Edits to a thioredoxin minibinder

The target was thioredoxin from Bacillota.

Target sequence: MKGVTTKTFDKEITSYRASVVRFWAPWCMPCKQLAGVISRVLPDLESRYRGQINFLQVNVDEEGELAQKFGIMTLPTVIGFSGANPIERFTGRTEDEFVKWVHRVAQRAGIAD

Starting binder sequence: MRERLRELLRLAREYAKRTPGYYPHIVLRKDGTADIWLVPYPGNPGKIDARLLESFKDLDELERWIRERV

Predicted complex (target, then binder):
């Protein structure tokens, strides 16, 4: 996933039809566990959705303003966007759940299946 | 500064006893803002997310906040 900052976030989120944004911190063990889950399926998802879904991550230790903007009260938090619009939070924990959820975000963002 | 952060973390640990299964983590950013997070102990299946306890504009605010509550 591509790291973004408060400065670069608006440009990145509006460059694609949809985006998946993971909020995390280096000290957060549940964040590391979810990153492992995502990493196993991310290459296939990136290939399938090339140019349509941007996969982004925000370090909340570095980007407190972004964390506040999106009301991040728990870590990890993963938010699906249609353009600049947050549309759905991921609440699963497994590879299969994440893949199905990304497909749903794509569908809600108007990406053709 | 290290001694101050140790003392603040000690107070945060005392406060965190109210929330079994979590330990506190203090974030201090370059701009002086700070957070306290409650972090679940590894291997606790019922507590899987870190939770924001409170955000502060500086360490003085954090110190006042925590000392009022321990």
């Amino acid at each position: 996933m591509k790291g973004v900052t408060t400065k670069t976030f608006d440009k990145e989120i509006t460059s694609y039809r949809a985006s998946v944004v993971r909020f995390w911190a280096p000290w957060c063990m549940p964040c590391k566990q979810l990153a492992g889950v995502i990493s196993r399926v991310l290459p296939d998802l990136e290939s399938r959705y090339r140019g349509q879904i941007n996969f982004l991550q925000v370090n909340v230790d570095e980007e407190g303003e972004l964390a506040q903007k999106f009301g991040i009260m728990t870590l990890p938090t993963v938010i699906g966007f249609s353009g600049a619009n947050p549309i759905e939070r991921f609440t699963g924990r497994t590879e299969d759940e994440f893949v199905k959820w990304v497909h749903r975000v794509a569908q809600r963002a108007g990406i053709a299946d | 500064m290290r001694e101050r952060l140790r003392e603040l973390l000690r107070l945060a640990r005392e406060y965190a006893k109210r929330t079994p299964g979590y330990y506190p983590h203090i974030v201090l950013r370059k701009d002086g803002t700070a957070d306290i997070w409650l972090v679940p102990y590894p291997g606790n299946p019922g507590k899987i997310d870190a939770r924001l306890l409170e955000s502060f504009k500086d360490l003085d605010e954090l110190e006042r906040w925590i000392r009022e509550r321990v």

All structures and binding outcomes here were computed predictions, with no experiment behind them.

The first mutant put isoleucine in place of Val27, tyrosine in place of Arg29 and histidine in place of Leu52, all on the binder's strands. Val27 had packed against target Trp27 and Asp61, Arg29 had hydrogen-bonded to the backbone of target Val60 and Asp61, and Leu52 had paired backbones with target Met73. Predicted affinity was flagged as sharply down from the starting design, which remained the reference. No reliable pose emerged. Losing arginine's hydrogen bonds was one plausible cause.

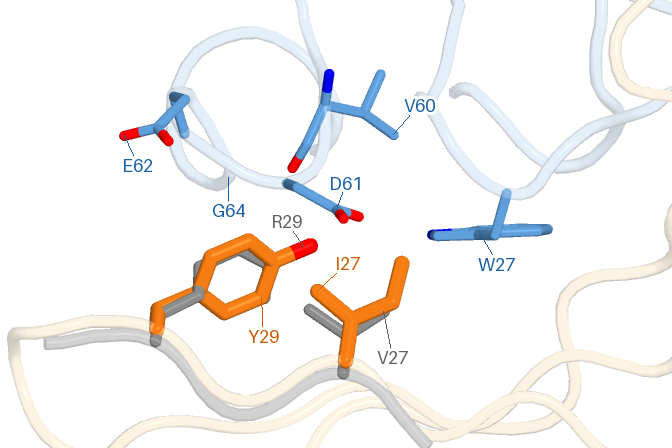
Tyrosine in place of Arg29 and isoleucine in place of Val27, laid onto the reference pose, with old side chains gray, new ones orange and target residues, including Trp27, Val60 and Asp61, blue. Dashes in these pictures mark polar contacts in a single prediction; the text counts only contacts that most of the models share.

The next mutant had phenylalanine in place of His25, glycine in place of Arg29 and serine in place of Asp49. His25, on the first strand, had packed against and hydrogen-bonded to target Trp27, Arg29 had held the target backbone, and loop residue Asp49 had touched target Leu75 and formed a salt bridge with target Arg93. The computed verdict was much worse binding. The pose changed, with Phe25 against target Trp27, Val60, Ile72, Met73 and Leu75, and Gly29 and Ser49 hardly in contact. Removing a polar anchor while adding a greasy ring may have encouraged the shift.

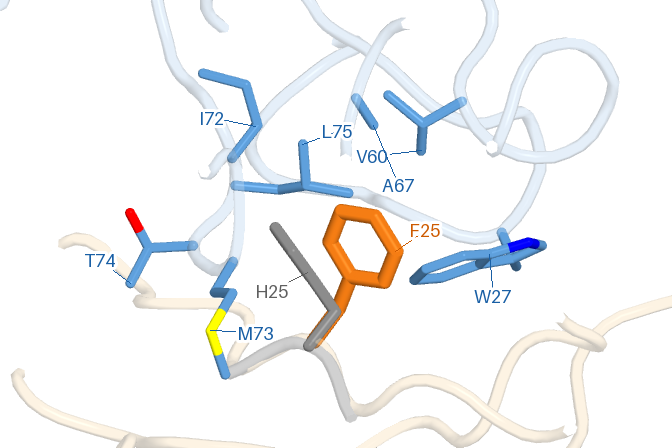
Phenylalanine in place of His25 among target Trp27, Val60, Ile72, Met73 and Leu75, with the old binder laid onto the new pose.

Isoleucine in place of Val27 was then paired with asparagine in place of Arg51. Val27 had rested on target Trp27 and Asp61, while Arg51, on the third strand, had only grazed target Met73 and Thr74. The modelled grip loosened greatly. Both new residues kept the old contacts, which left the drop unexplained.

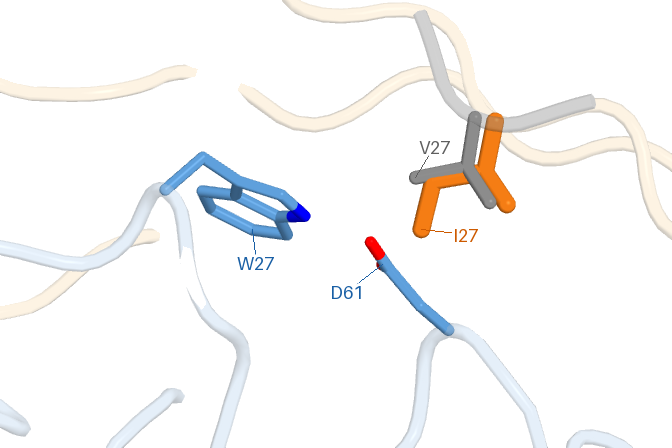
Isoleucine in place of binder Val27, beside target Trp27 and Asp61.

Alanine in place of Val27 and aspartate in place of Arg29 changed the two first-strand residues that had contacted target Asp61. Predicted affinity fell steeply, and the binder could not be placed with confidence. Aspartate lacks arginine's reach and hydrogen-bond donors, and its negative charge probably sat poorly near target Asp61. Alanine may also have left a gap in the packing.

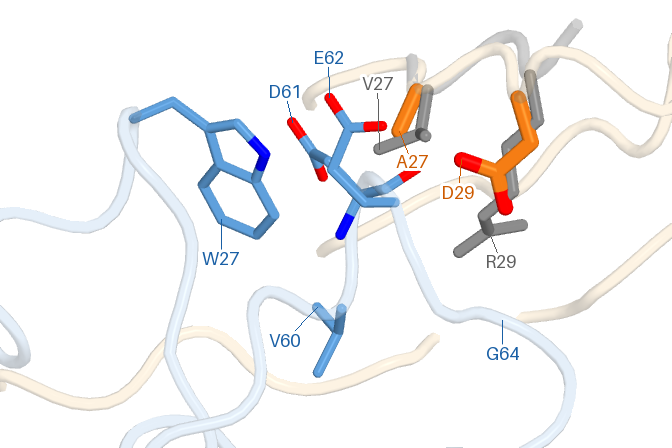
Aspartate in place of Arg29 and alanine in place of Val27, laid onto the reference pose near target Trp27, Val60, Asp61 and Gly64.

Asparagine in place of Thr19 came with arginine in place of Ala50, both in binder loops. Thr19 had made no steady target contact, whereas Ala50 had packed against target Trp27 and shared a backbone hydrogen bond with target Leu75. Binding was predicted to be far worse, with no dependable pose. Where two backbones approach so closely, there was probably little room for arginine.

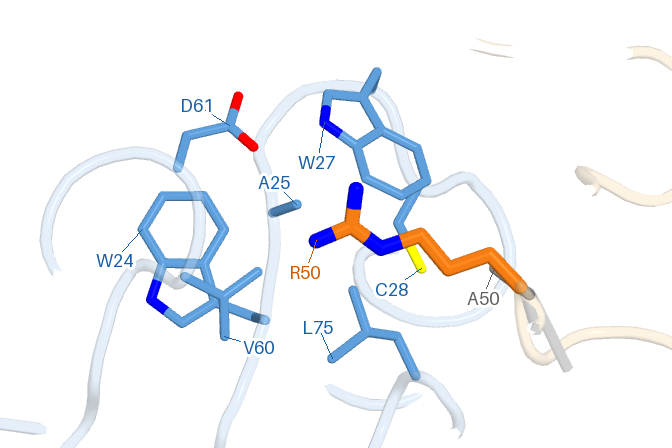
Arginine in place of Ala50, laid onto the reference pose near target Trp27, Cys28 and Leu75.

Another mutant carried arginine in place of Val27, valine in place of Ile48 and tryptophan in place of Leu52. Val27 had touched target Trp27 and Asp61, loop residue Ile48 had leaned on target Arg93, and Leu52 had lain along target Met73. The predicted grip loosened. Arg27 formed a salt bridge with target Asp61 and a hydrogen bond to the backbone of target Val60, but binder Arg29 lost its hold on that patch, suggesting that the arginines competed. Trp52 kept the old contacts, Val48 only brushed target Pro30, and binder Lys47 now met target Arg93.

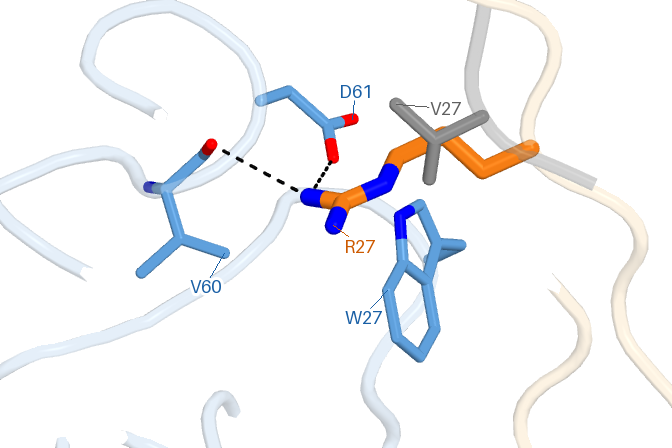
Arginine in place of binder Val27, with target Trp27, Val60 and Asp61.

Leucine in place of Trp37 was combined with valine in place of Ala50. Trp37, on the second strand, had spread across target Trp27, Met73, Thr74 and Leu75, and Ala50 had also met target Trp27 and Leu75. Computed affinity was flagged as far down, and the pose was uncertain. Leucine probably could not cover the same surface as tryptophan, and branched valine may have crowded the backbone pairing.

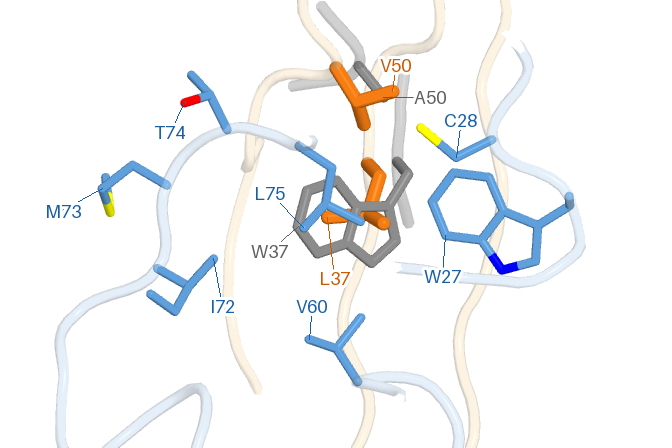
Valine in place of Ala50 and leucine in place of Trp37, with target Trp27, Met73, Thr74 and Leu75.

Two loop edits followed, glutamine in place of Asn44 and asparagine in place of Asp49. Asn44 had had no lasting target contact, while Asp49 had touched target Leu75 and paired its charge with target Arg93. The computed verdict was improved binding, and this mutant became the reference. Asn49 stayed against target Leu75 without the salt bridge, and Gln44 made no steady contact. The bridge therefore seemed dispensable. A neutral amide may have been cheaper to bury than a carboxylate, though the gain could not be assigned to either edit.

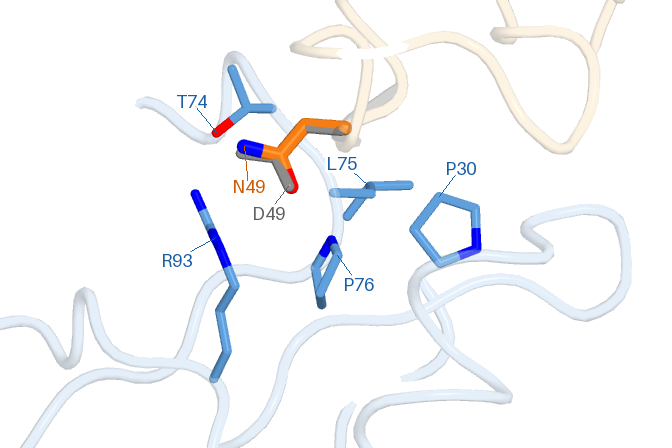
Asparagine in place of Asp49, with target Thr74, Leu75, Pro76 and Arg93.

On that background came alanine in place of Val39 and methionine in place of Leu52. Val39, on the second strand, had packed against target Trp27, and Leu52 against target Met73. The modelled grip slackened. Both new residues kept those partners, and the backbone bond to target Met73 survived, but binder Asn49 came away from target Leu75. The smaller alanine may have covered the target's tryptophan less fully.

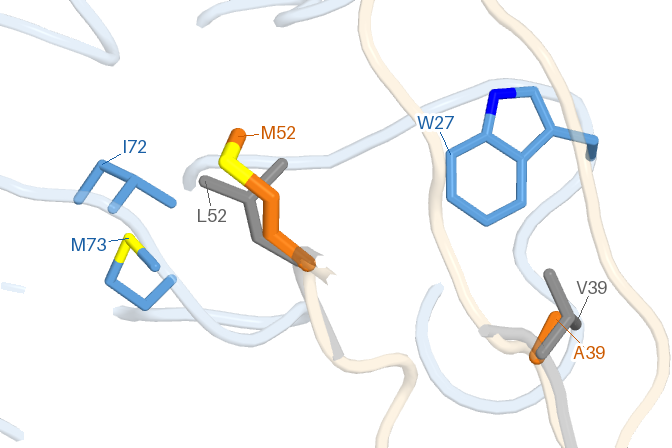
Methionine in place of Leu52 and alanine in place of Val39, with target Trp27, Ile72 and Met73.

Three neighbours then changed together, with leucine in place of Asn49, glycine in place of Ala50 and proline in place of Arg51. Asn49 had touched target Leu75, Ala50 had bonded to its backbone, and Arg51 had skimmed target Met73 and Thr74. Predicted affinity dropped a long way, leaving no trustworthy pose. Flexible glycine beside constrained proline may have distorted the stretch that paired with the target backbone.

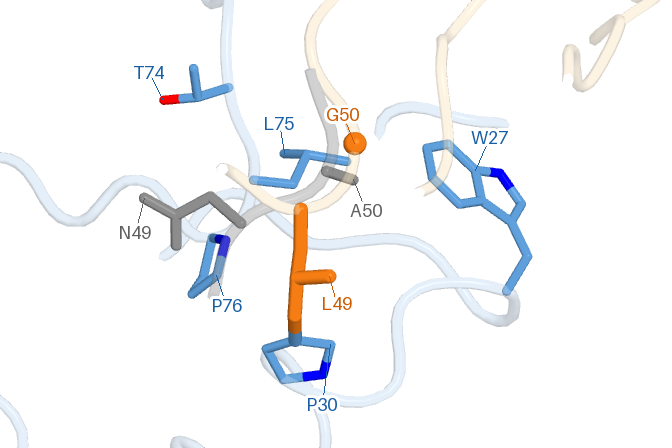
Leucine in place of Asn49 and glycine in place of Ala50, with target Trp27, Thr74 and Leu75.

Phenylalanine in place of Ile48 was tried with leucine in place of Arg51. In the reference, Ile48 had only lightly touched target Pro30 and Arg93, as had Arg51 target Met73 and Thr74. Binding was predicted to improve, and both edits joined the reference. Phe48 packed against target Arg93, binder Asn49 gained contact with target Thr74, and Leu51 remained marginal. An aromatic ring can lie favorably against arginine's flat, charged end, which offered a likely reason, although leucine may have contributed.

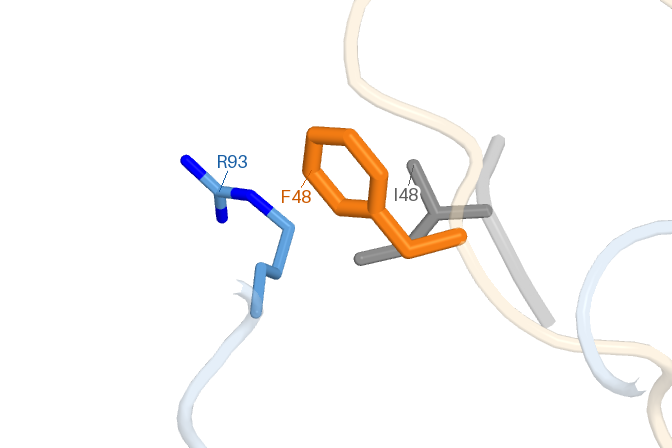
Phenylalanine in place of Ile48, beside target Arg93.

The next edits were phenylalanine in place of Leu38 and serine in place of Phe48. Leu38, on the second strand, had lacked steady target contact, and Phe48 had rested on target Arg93. The computed grip weakened. Ser48 merely grazed target Pro30, Phe38 found no steady partner, and binder Asn49 lost target Thr74. This fitted the idea that a ring at position 48 helped to seat the loop.

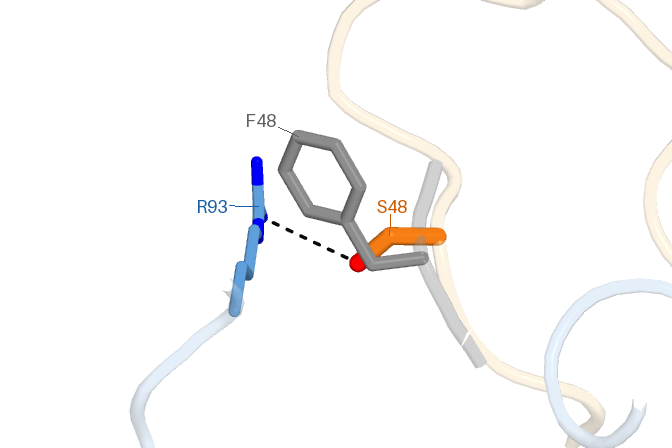
Serine in place of Phe48, beside target Arg93.

Tyrosine in place of Trp37 was paired with tryptophan in place of Ala50. Both old residues had contacted target Trp27 and Leu75, with Trp37 also reaching target Met73 and Thr74. Predicted affinity was flagged as heavily down, and no convincing pose was found. Tryptophan was probably too large for alanine's space, and tyrosine may have covered less of the target.

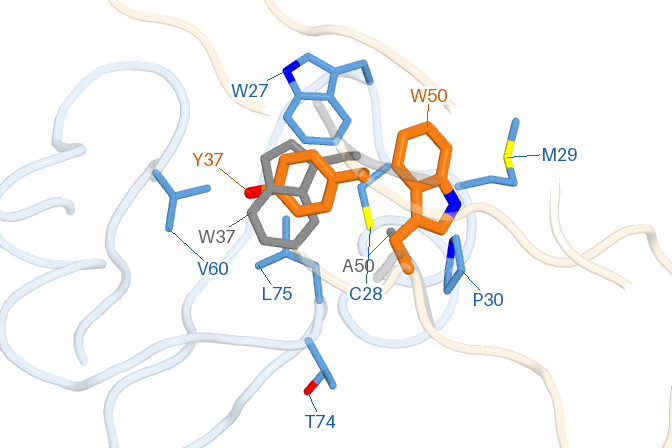
Tryptophan in place of Ala50 and tyrosine in place of Trp37, with target Trp27, Pro30, Thr74 and Leu75.

Threonine in place of Asn49 came with lysine in place of Ala50. Asn49 had lain against target Thr74, and Ala50 had sat by target Trp27 and Leu75. The modelled verdict was much worse binding, with the binder's position unresolved. A long, charged side chain probably did not fit at position 50, though threonine's share was unknown.

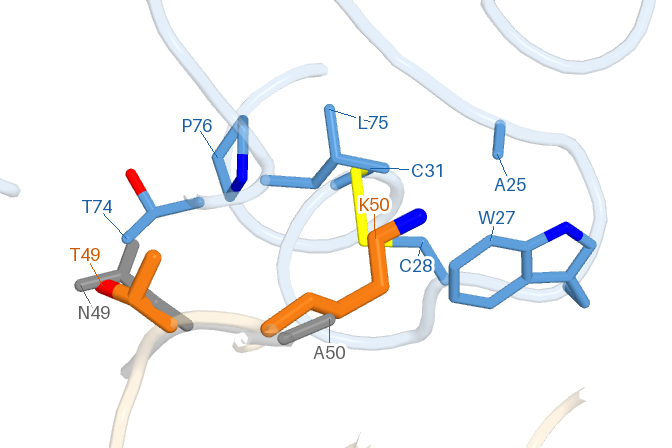
Lysine in place of Ala50 and threonine in place of Asn49, laid onto the reference pose near target Trp27, Thr74 and Leu75.

A further mutant had arginine in place of Leu9, lysine in place of His25 and threonine in place of Asp35. His25 had packed against and hydrogen-bonded to target Trp27, while Leu9 in the first helix and Asp35 on the second strand had made no steady target contact. The predicted grip tightened, and all three edits entered the reference. Lys25 lay against target Trp27 without the hydrogen bond, Arg9 and Thr35 had no steady target partners, and binder Trp37 lost target Met73. These contacts did not account for the gain.

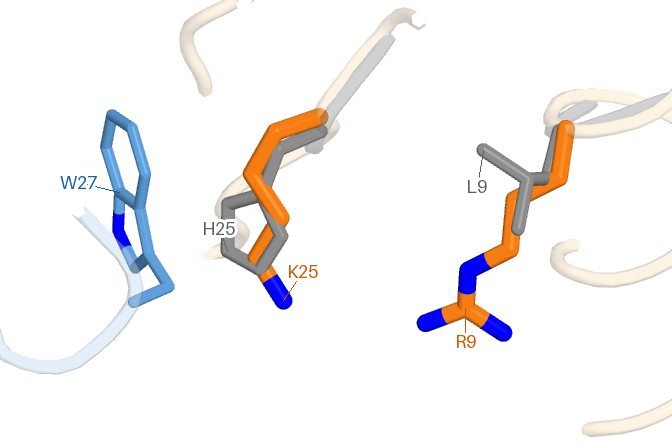
Lysine in place of His25 and arginine in place of Leu9, with target Trp27.

Phenylalanine in place of Asn49 was combined with valine in place of Leu51. Asn49 had packed against target Thr74, and Leu51 had just reached target Met73 and Thr74. Computed affinity went far down. Without a reliable pose, neither the cause nor the responsible edit could be identified.

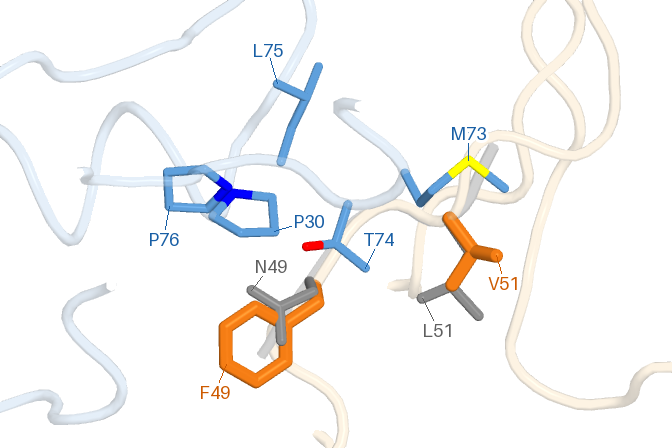
Phenylalanine in place of Asn49 and valine in place of Leu51, laid onto the reference pose near target Met73, Thr74 and Leu75.

Histidine in place of Lys25 was then tried with tyrosine in place of Asn49. Lys25 had touched target Trp27, and Asn49 target Thr74. The predicted verdict was roughly steady binding, and the reference was kept. His25 packed against target Trp27, while Tyr49 extended over target Thr74, Leu75 and Pro76. There was apparently room for a ring at position 49, but its wider contact either added little or was offset by the other edit.

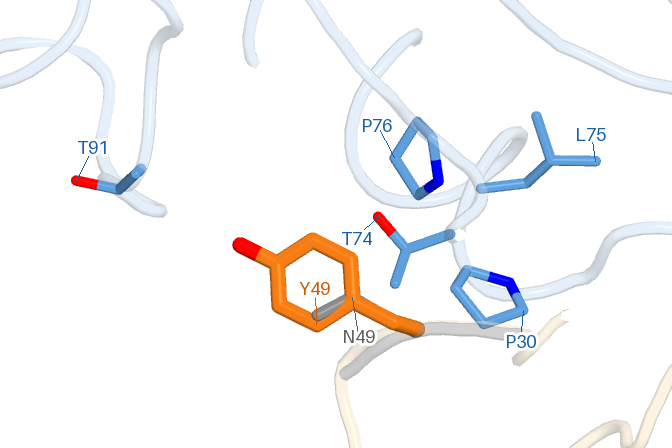
Tyrosine in place of Asn49, with target Thr74, Leu75 and Pro76.

Another mutant put tryptophan in place of Pro40, lysine in place of Phe48 and isoleucine in place of Asn49. Pro40, on the second strand, had met target Pro30, while Phe48 and Asn49 had met target Arg93 and Thr74 respectively. The modelled grip loosened severely, and no pose was credible. Tryptophan may have crowded target Pro30, and lysine may have been repelled by target Arg93.

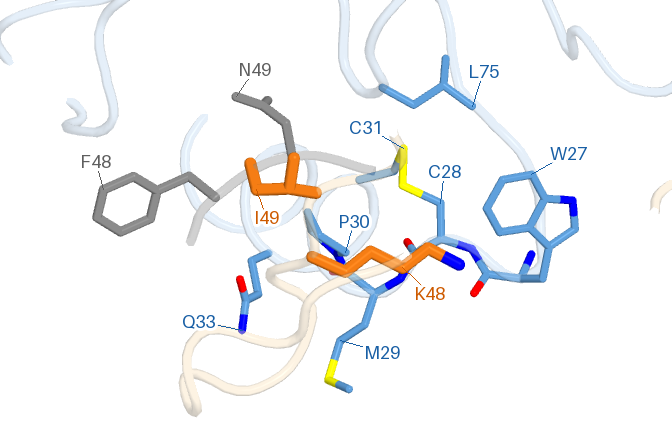
Isoleucine in place of Asn49 and lysine in place of Phe48, laid onto the reference pose near target Trp27, Pro30 and Leu75.

Tyrosine in place of Val39 came with methionine in place of Asn49. Val39 had rested on target Trp27, and Asn49 on target Thr74. Predicted affinity was flagged as sharply down, and the binder had no dependable placement. Tyrosine may have been too bulky beside the target's tryptophan, although methionine could not be ruled out.

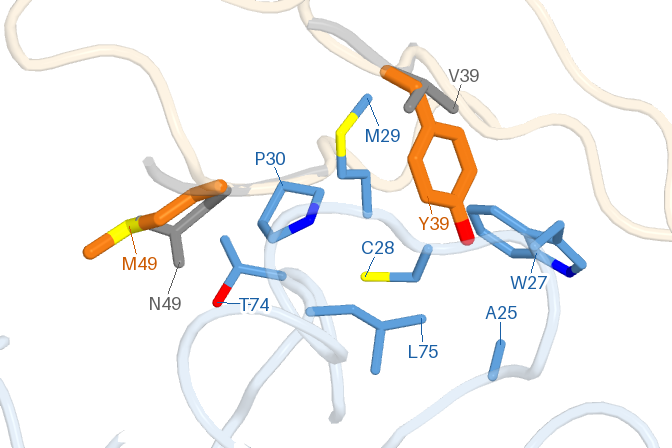
Methionine in place of Asn49 and tyrosine in place of Val39, laid onto the reference pose near target Trp27, Pro30, Thr74 and Leu75.

The best design overall carried Arg9, Lys25, Thr35, Gln44, Phe48, Asn49 and Leu51. It was predicted to bind far better than the starting design, with a confidently modelled interface.

Final binder sequence: MRERLRELRRLAREYAKRTPGYYPKIVLRKDGTATIWLVPYPGQPGKFNALLLESFKDLDELERWIRERV

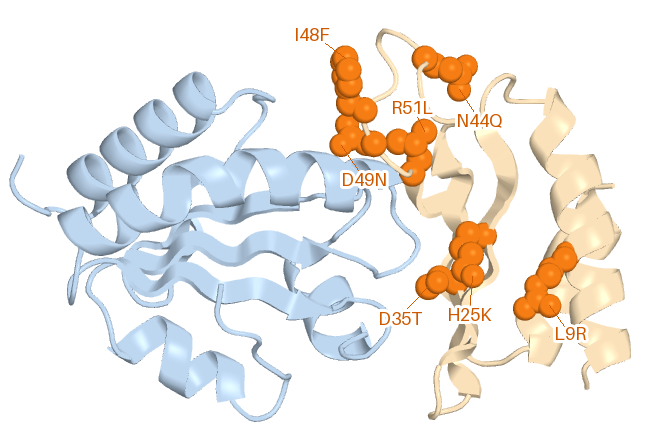
The whole final complex, with the target pale blue, the binder pale orange and the side chains that differ from the start as orange spheres.

The predictions favored a binder that surrounded target Trp27 and paired backbones with the target loop from Met73 to Leu75. Binder Lys25, Val27, Trp37, Val39 and Ala50 supplied the packing around that tryptophan, and Ala50 and Leu52 supplied the backbone hydrogen bonds. The preferred side chains were a broad aromatic at 37, compact valines at 27 and 39, alanine at 50 and leucine at 52, with either lysine or histidine at 25. On one flank, binder Arg29 provided a long hydrogen-bond donor for the backbone of target Val60 and Asp61. Elsewhere, the predictions favored proline at 40 against target Pro30, an aromatic ring at 48 against target Arg93, and neutral asparagine at 49, where tyrosine was also tolerated.

Every mutant combined edits, so these preferences remained inferences. With that caveat, the predictions argued against replacing binder Ala50, Trp37 or Arg29, resizing the valines, setting a second arginine at 27, putting a small or positively charged residue at 48, or introducing glycine and proline into the backbone-pairing stretch. They did not require every polar contact, since the design improved while giving up both the salt bridge to target Arg93 and the hydrogen bond to target Trp27.